Reshaping a minibinder against the response regulator MprA

Target, MprA from Calidithermus (possibly a single domain): MALILVVDDEASIRSFLRRTLSLYGHEVMVGETGLQAVEITAERCPDLMILDYNLPGLDGLEVLEAVARRCPSHKVLMLTGREDHEVEDRAVALGVGAFVQKPIDLNRLIALVDALLESP

Starting binder: QEPLDEEELKNIIYFLGVNNGKKLKKILEKSGSLEEAFKRLKEPIDKSKNPNLQFVFEAYLYDYEEYLKKQEAA

Co-folded model of the target and the binder:
């Protein structure tokens, strides 16, 4: 059982991740924008944040910086629409633990979520 | 726990199918309704060697059946 925050502006991804991760026994919060992610984490720190890079308003890297200051122990899985080594390098520097390239493979998603939640 | 609405069901079944192989994606592209999507995806998923996909699909099928009960009661 973990608390997972999913941040993505696409309703289909939010619905999919919320329902699917709940089936695996997690409590799931959802946000549509980077600002919502910051607001949500001001109230509750998740154990894992699944974060889309392309968000309206604050982009994924800006969200990472803001949330890391408030929730230093959380883990991050970043969703990316394409390979971009520069974005990935910056994200790793900000504490991202893993990436999933869209389209989102179910087996990879579950394996990465499990691995991140098990890491110290 | 409130049953999922039609839009949520479309989101989850479409996303599951599109992201887990070209065969399932093609089936979804040819499906014109939720009923057709769930019916046509069941056999290839049952015959897959992918336990996560099987588990999630069966849970989504349960969600769809609960939605149908809600529509009947309304």
């Amino acid at each position: 059982m973990a608390l997972i925050l999913v941040v993505d502006d696409e309703a289909s991804i939010r619905s999919f991740l919320r329902r699917t991760l709940s089936l695996y026994g997690h409590e799931v919060m959802v946000g549509e924008t980077g600002l919502q992610a910051v607001e949500i984490t001001a109230e509750r720190c998740p154990d894992l944040m699944i974060l889309d890079y392309n968000l309206p308003g604050l982009d994924g890297l800006e969200v990472l910086e803001a949330v890391a200051r408030r929730c230093p122990s959380h883990k991050v899985l970043m969703l990316t629409g394409r390979e971009d080594h520069e974005v990935e390098d910056r994200a790793v520097a900000l504490g991202v633990g893993a990436f999933v390239q869209k389209p989102i493979d179910l087996n990879r998603l579950i394996a990465l979520v499990d691995a991140l939640l098990e890491s110290p | 726990q409130e049953p999922l609405d039609e839009e949520e069901l479309k989101n989850i079944i479409y996303f599951l199918g599109v992201n887990n192989g070209k065969k399932l994606k093609k089936i979804l592209e040819k499906s014109g309704s939720l009923e057709e999507a769930f019916k046509r995806l069941k056999e290839p998923i049952d015959k897959s060697k992918n336990p996560n996909l099987q588990f999630v699909f069966e849970a989504y099928l349960y969600d769809y059946e609960e939605y149908l009960k809600k529509q009947e009661a309304a």

The target site combines a helical face (Ser12, Ile13, Ser15, Phe16, Arg19, Thr20, Leu23, Tyr24) with a loop and helix spanning Pro103 to Ile110. The 74-residue binder meets it through helix 1, helix 4 and loops. All structures and binding changes here are computed, and none is confirmed by measurement. Each candidate changes binder residues in the reference, the best design so far.

Problem. With phenylalanine in place of Ile12 and isoleucine in place of Ala59, is predicted binding less or more avid?

Solution. Far less avid, with no reliable pose. In the reference, Ile12 (helix 1) rests on target Ser15 and Arg19, and Ala59 (helix 4) on target Leu23. Either larger replacement may crowd the interface.

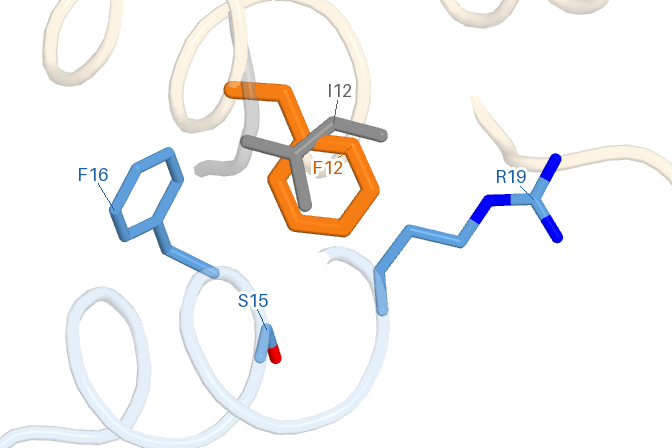
Phenylalanine in place of Ile12 near target Ser15, Phe16 and Arg19, with the old side chain gray, the new orange and target residues blue. These views use one predicted model apiece and draw its polar contacts as dashes; a bond that most other predictions lack is treated as absent in the text.

Problem. Do glutamine in place of Ile12 and leucine in place of Phe55 improve predicted binding?

Solution. No, it declines sharply. Gln12 keeps isoleucine's partners, though it is more polar. In helix 4, Phe55 covers target Leu23 and Tyr24, whereas Leu55 reaches only Tyr24. Binder Asn11 also loses its hydrogen bond to target Ser15, and binder Val56 its contact with Tyr24. Neither change can be blamed alone.

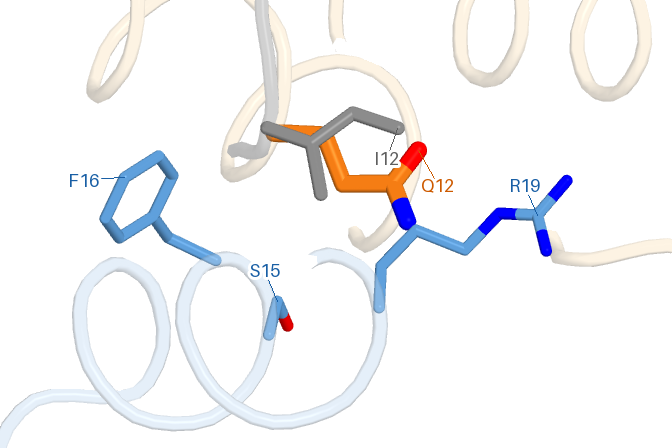
Glutamine in place of Ile12, with target Ser15, Phe16 and Arg19.

Problem. Leucine in place of Phe55 and phenylalanine in place of Val56: keep or toss?

Solution. Toss; predicted binding is far worse and the pose uncertain. Val56 normally nestles among target Leu23, Tyr24 and Leu106, where a ring may not fit, though Leu55 could also contribute.

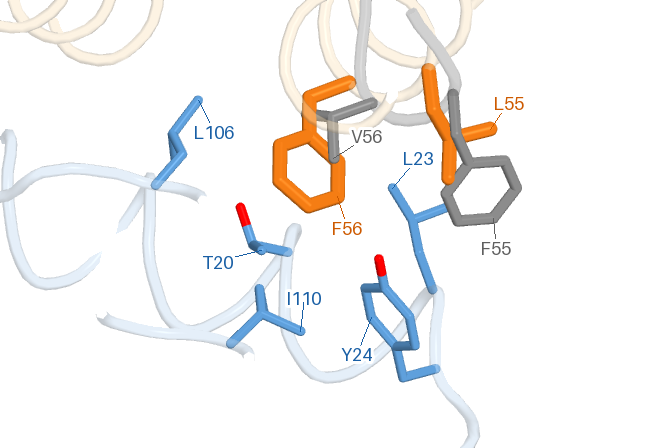
Phenylalanine in place of Val56 and leucine in place of Phe55, by target Leu23, Tyr24 and Leu106.

Problem. Does modelled binding survive tyrosine in place of Asn52 and threonine in place of Val56?

Solution. No, it weakens greatly, and no dependable pose emerges. Asn52, in helix 4, hydrogen-bonds to target Tyr24 and Asn107 and touches Leu106. Tyrosine may be too long for that role, while threonine brings a hydroxyl into valine's greasy surroundings.

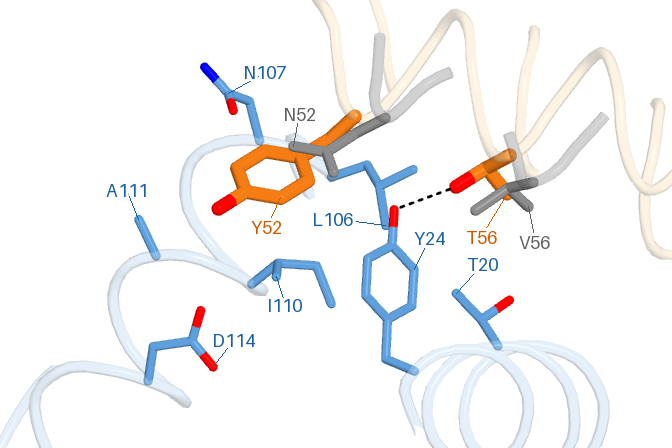
Tyrosine in place of Asn52 and threonine in place of Val56, near target Tyr24, Leu106 and Asn107.

Problem. With phenylalanine in place of Asn11 and valine in place of Ala59, is predicted binding weaker or stronger?

Solution. Much weaker, and the binder cannot be placed with confidence. Asn11 (helix 1) touches target Ser12 and hydrogen-bonds to Ser15, a polar setting for phenylalanine. Branching at binder position 59 may again obstruct the approach.

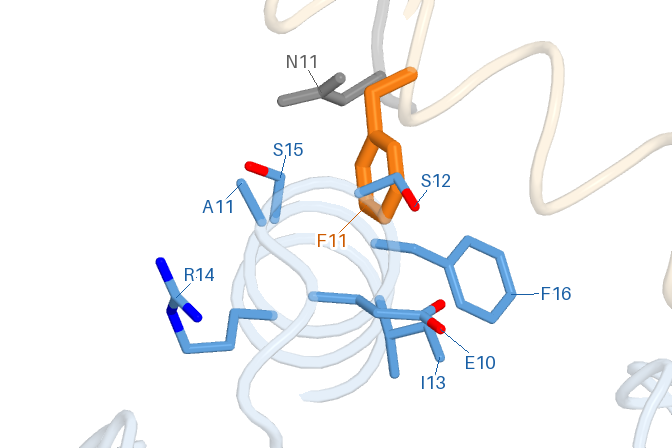
Phenylalanine in place of Asn11, laid onto the reference pose by target Ser12 and Ser15.

Problem. Do aspartate in place of Asn52 and asparagine in place of Asp63 improve computed binding?

Solution. No, it falls steeply, leaving the pose in doubt. Shapes barely change, but aspartate cannot donate hydrogen bonds as Asn52 can, and neutralizing Asp63 (helix 4) removes the charge behind its salt bridge with target Arg19. Either could matter.

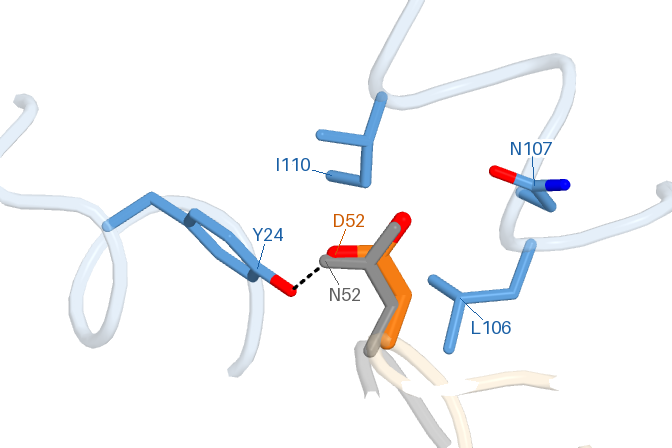
Aspartate in place of Asn52, with target Tyr24, Leu106 and Asn107.

Problem. Valine in place of Phe15 and leucine in place of Asn50: keep or toss?

Solution. Toss; expected binding worsens greatly, without a trustworthy pose. Phe15 (helix 1) lies against target Ser12, Ile13, Phe16 and Ile104, and valine may be too short there. Leucine cannot reproduce the hydrogen bond from loop residue Asn50 to target Asn107.

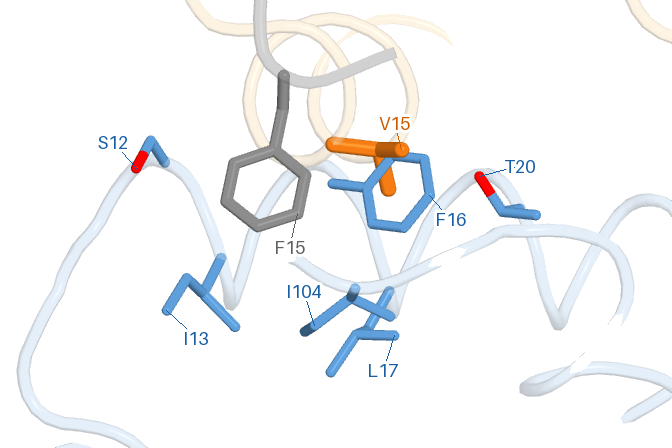
Valine in place of Phe15, laid onto the reference pose near target Ile13, Phe16 and Ile104.

Problem. Does predicted binding survive lysine in place of Asn20 and leucine in place of Asn52?

Solution. No, it drops heavily, with no settled pose. Loop residue Asn20 hydrogen-bonds to the backbone of target Leu106, which long, charged lysine may not manage. Leu52 has no polar group for target Tyr24 or Asn107.

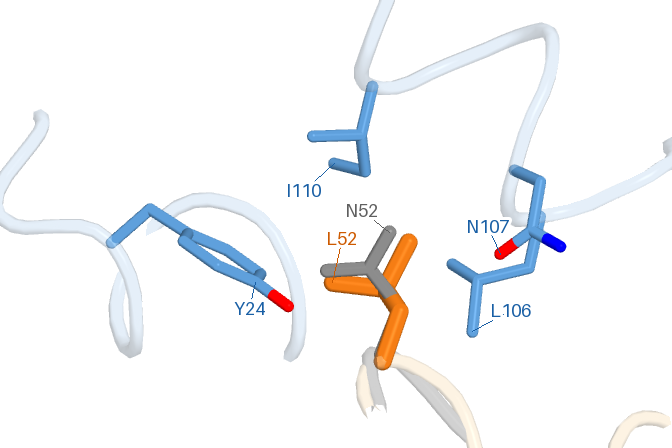
Leucine in place of Asn52, with target Tyr24, Leu106 and Asn107.

Problem. With tyrosine in place of Glu8 and isoleucine in place of Phe15, is predicted binding less or more avid?

Solution. More avid, and this becomes the reference. In helix 1, Glu8 only grazes target Ser15, whereas Tyr8 lies against it. Ile15 holds target Ser12 and Phe16 but gives up Ile13 and Ile104, and binder Asn11 loses its hydrogen bond. Tyrosine's broad face may outweigh those losses, but the changes are not separated.

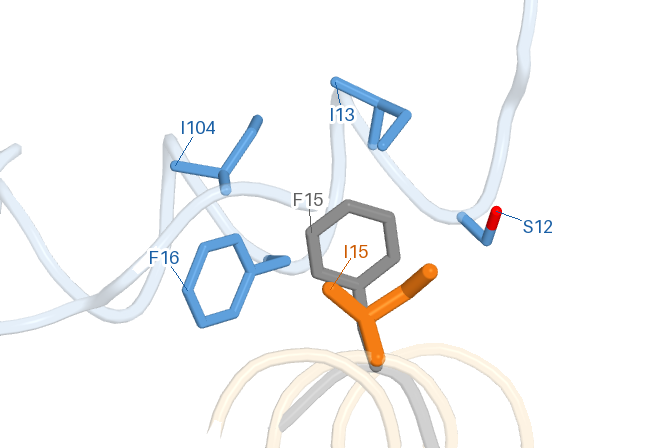
Isoleucine in place of Phe15, by target Ser12, Ile13, Phe16 and Ile104.

Problem. Do methionine in place of Ile12 and leucine in place of Ile15 improve modelled binding?

Solution. No, it declines, so the reference stands. Met12 extends beyond target Ser15 to Phe16 and Arg19, and Leu15 adds target Ile13. These wider contacts do not explain the decline; methionine's flexibility is one possible cost.

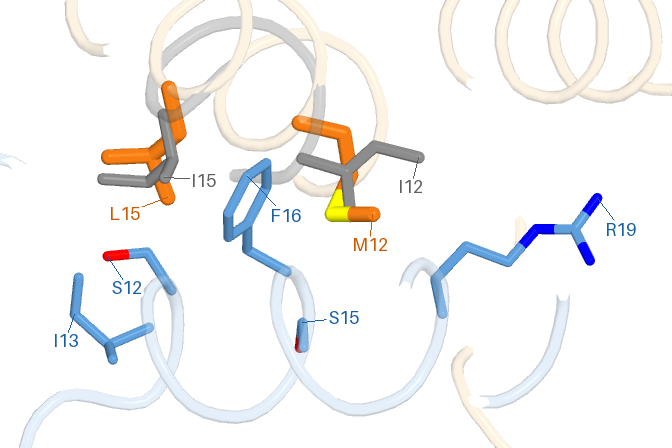
Leucine in place of Ile15 and methionine in place of Ile12, near target Ile13, Ser15, Phe16 and Arg19.

Problem. Valine in place of Gly17 and lysine in place of Phe55: keep or toss?

Solution. Keep both; predicted binding improves. Neither Gly17 nor Val17 steadily touches the target, and Lys55 meets target Leu23 and Tyr24 as phenylalanine does, so contacts leave the gain unexplained. Replacing glycine may steady helix 1, while lysine's hydrocarbon stem can pack with its charge in water.

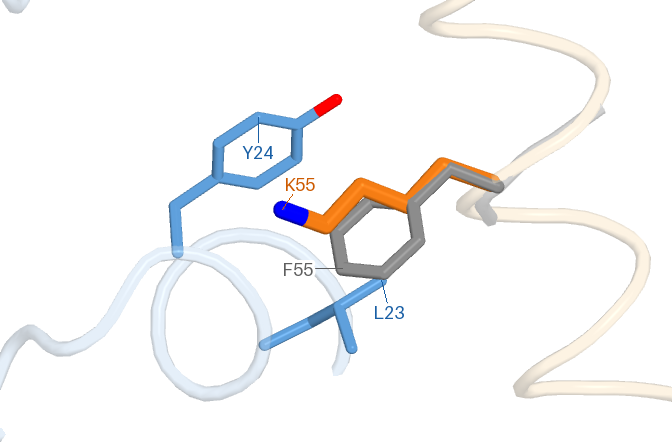
Lysine in place of Phe55, beside target Leu23 and Tyr24.

Problem. Does computed binding survive valine in place of Leu16 and histidine in place of Asn19?

Solution. No, it weakens greatly. Val16 (helix 1) still touches target Phe16. Loop residue Asn19 hydrogen-bonds to the backbone of target Pro103 and Ile104; histidine touches both but bonds only to Ile104. Binder Val56 also slips off target Leu23. A shorter residue 16 or bulkier residue 19 may unsettle the fit.

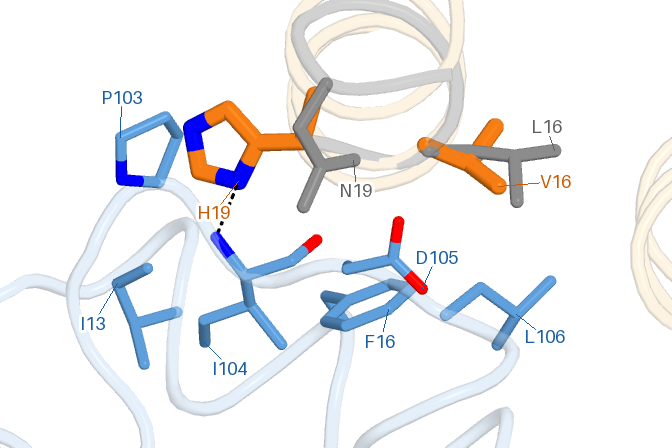
Histidine in place of Asn19 and valine in place of Leu16, by target Phe16, Pro103 and Ile104.

Problem. With leucine in place of Ile15 and aspartate in place of Asn19, is predicted binding less or more avid?

Solution. About equally avid, so the reference stays. Both residues at binder position 15 touch target Ser12, Ile13 and Phe16 here. Asp19 keeps target Pro103 but loses the backbone hydrogen bonds and sits against like-charged target Asp105. The contacts do not explain why this is tolerated.

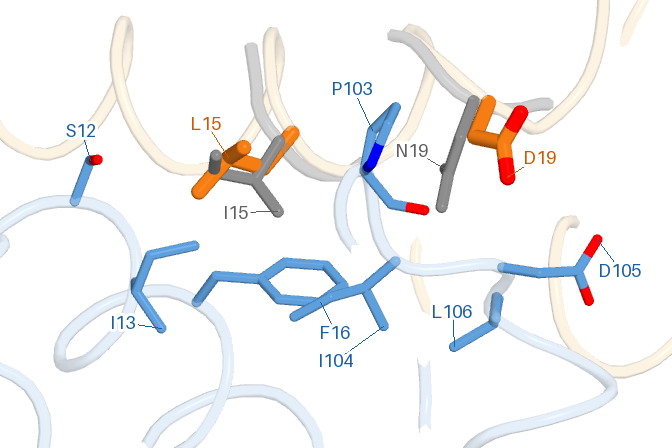
Leucine in place of Ile15 and aspartate in place of Asn19, near target Phe16, Pro103 and Asp105.

Problem. Do serine in place of Asn11 and histidine in place of Asn52 improve expected binding?

Solution. No, it is on a par, and neither is adopted. Ser11 preserves the contact with target Ser12. His52 keeps the hydrogen bond to target Tyr24 and loses that to Asn107, perhaps compensating by packing against both and Ile110.

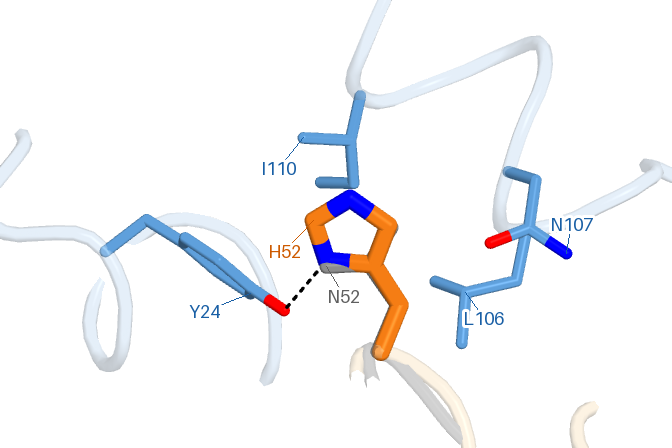
Histidine in place of Asn52, with target Tyr24, Leu106, Asn107 and Ile110.

Problem. Glycine in place of Ala59 and phenylalanine in place of Tyr60: keep or toss?

Solution. Keep both; modelled binding improves. Gly59 retains a backbone hydrogen bond to target Arg19 but leaves Leu23. Phe60 gives up tyrosine's hydrogen bond to target Thr20 and adds Leu23 to its contacts with Phe16 and Arg19. Binder Ile12 gains target Phe16 and binder Asn52 gains target Ile110, while binder Lys55 and Val56 release Leu23. Together, the trimmed side chains may let helix 4 seat better.

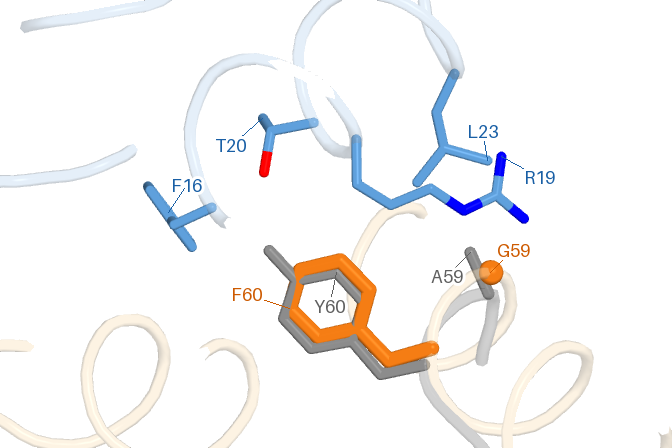
Phenylalanine in place of Tyr60 and glycine in place of Ala59, by target Phe16, Arg19, Thr20 and Leu23.

Problem. Does predicted binding survive phenylalanine in place of Leu4 and histidine in place of Asn52?

Solution. No, it weakens, and both are dropped. Loop position 4 makes no lasting target contact either way, yet binder Glu2 stops packing against target Ser15. His52 again trades its bond to target Asn107 for packing. Since histidine appeared tolerable earlier, Phe4 or the altered reference may be responsible.

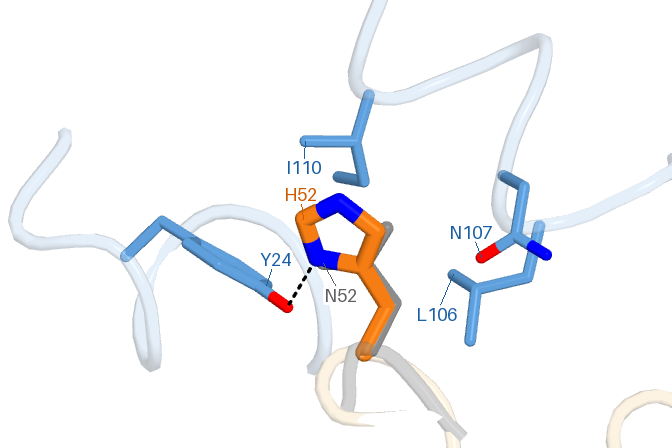
Histidine in place of Asn52, among target Tyr24, Leu106, Asn107 and Ile110.

Problem. With glutamine in place of Tyr8 and tyrosine in place of Asn19, is predicted binding less or more avid?

Solution. Less avid, so the reference holds. Gln8 scarcely reaches target Ser15, where Tyr8 packs. Tyr19 touches target Pro103 and Ile104 without asparagine's bond to the Pro103 backbone. Binder Glu2 loses Ser15 and binder Gly59 its bond to target Arg19, losses apparently not repaid by binder Asn20 bonding to the target Leu106 backbone.

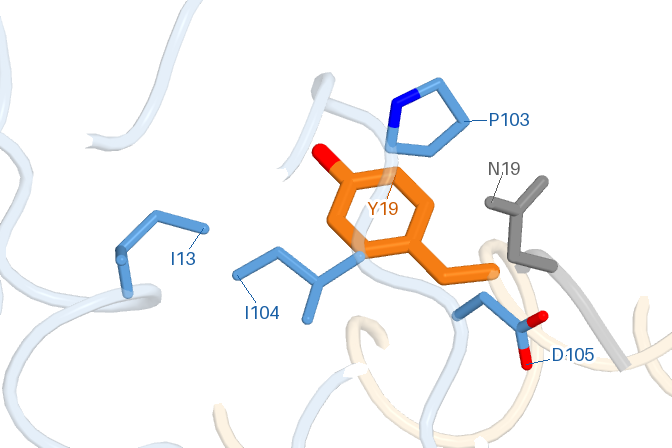
Tyrosine in place of Asn19, near target Pro103, Ile104 and Asp105.

The best design overall carries Tyr8, Ile15, Val17, Lys55, Gly59 and Phe60. It is predicted to bind far better than the start, with a confidently modelled interface.

Final sequence: QEPLDEEYLKNIIYILVVNNGKKLKKILEKSGSLEEAFKRLKEPIDKSKNPNLQKVFEGFLYDYEEYLKKQEAA

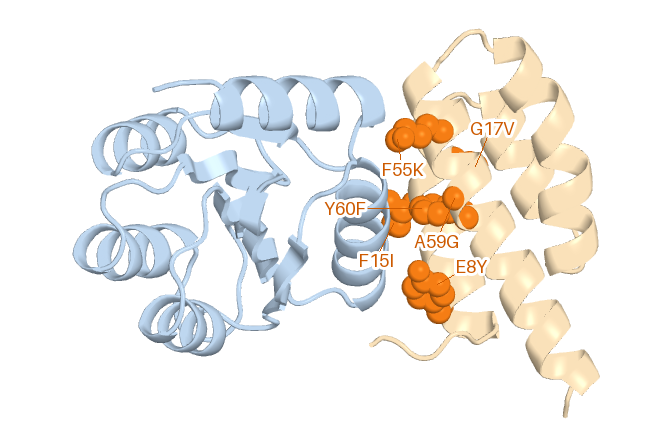
The final complex, with the target pale blue, the binder pale orange and side chains that differ from the start as orange spheres.

Because changes come in pairs, preferences at single positions remain inferences. The predictions favor hydrophobic cover over target Phe16, from binder Ile12, Leu16, Phe60 and isoleucine or leucine at 15, with binder Tyr8 against target Ser15. They favor compact, nonpolar binder Val56 between target Tyr24 and Leu106, flanked by Lys55, and minimal bulk at binder position 59.

Around this core, they favor small polar binder residues: Asn19 at the target's Pro103 loop, Asn50 and Asn52 toward target Asn107 and Tyr24, and negatively charged Asp63 opposite target Arg19. The predictions argue against branched side chains at binder position 59, rings at 11, 12, 19 or 56, shortening Leu16, and tyrosine, leucine or aspartate at 52.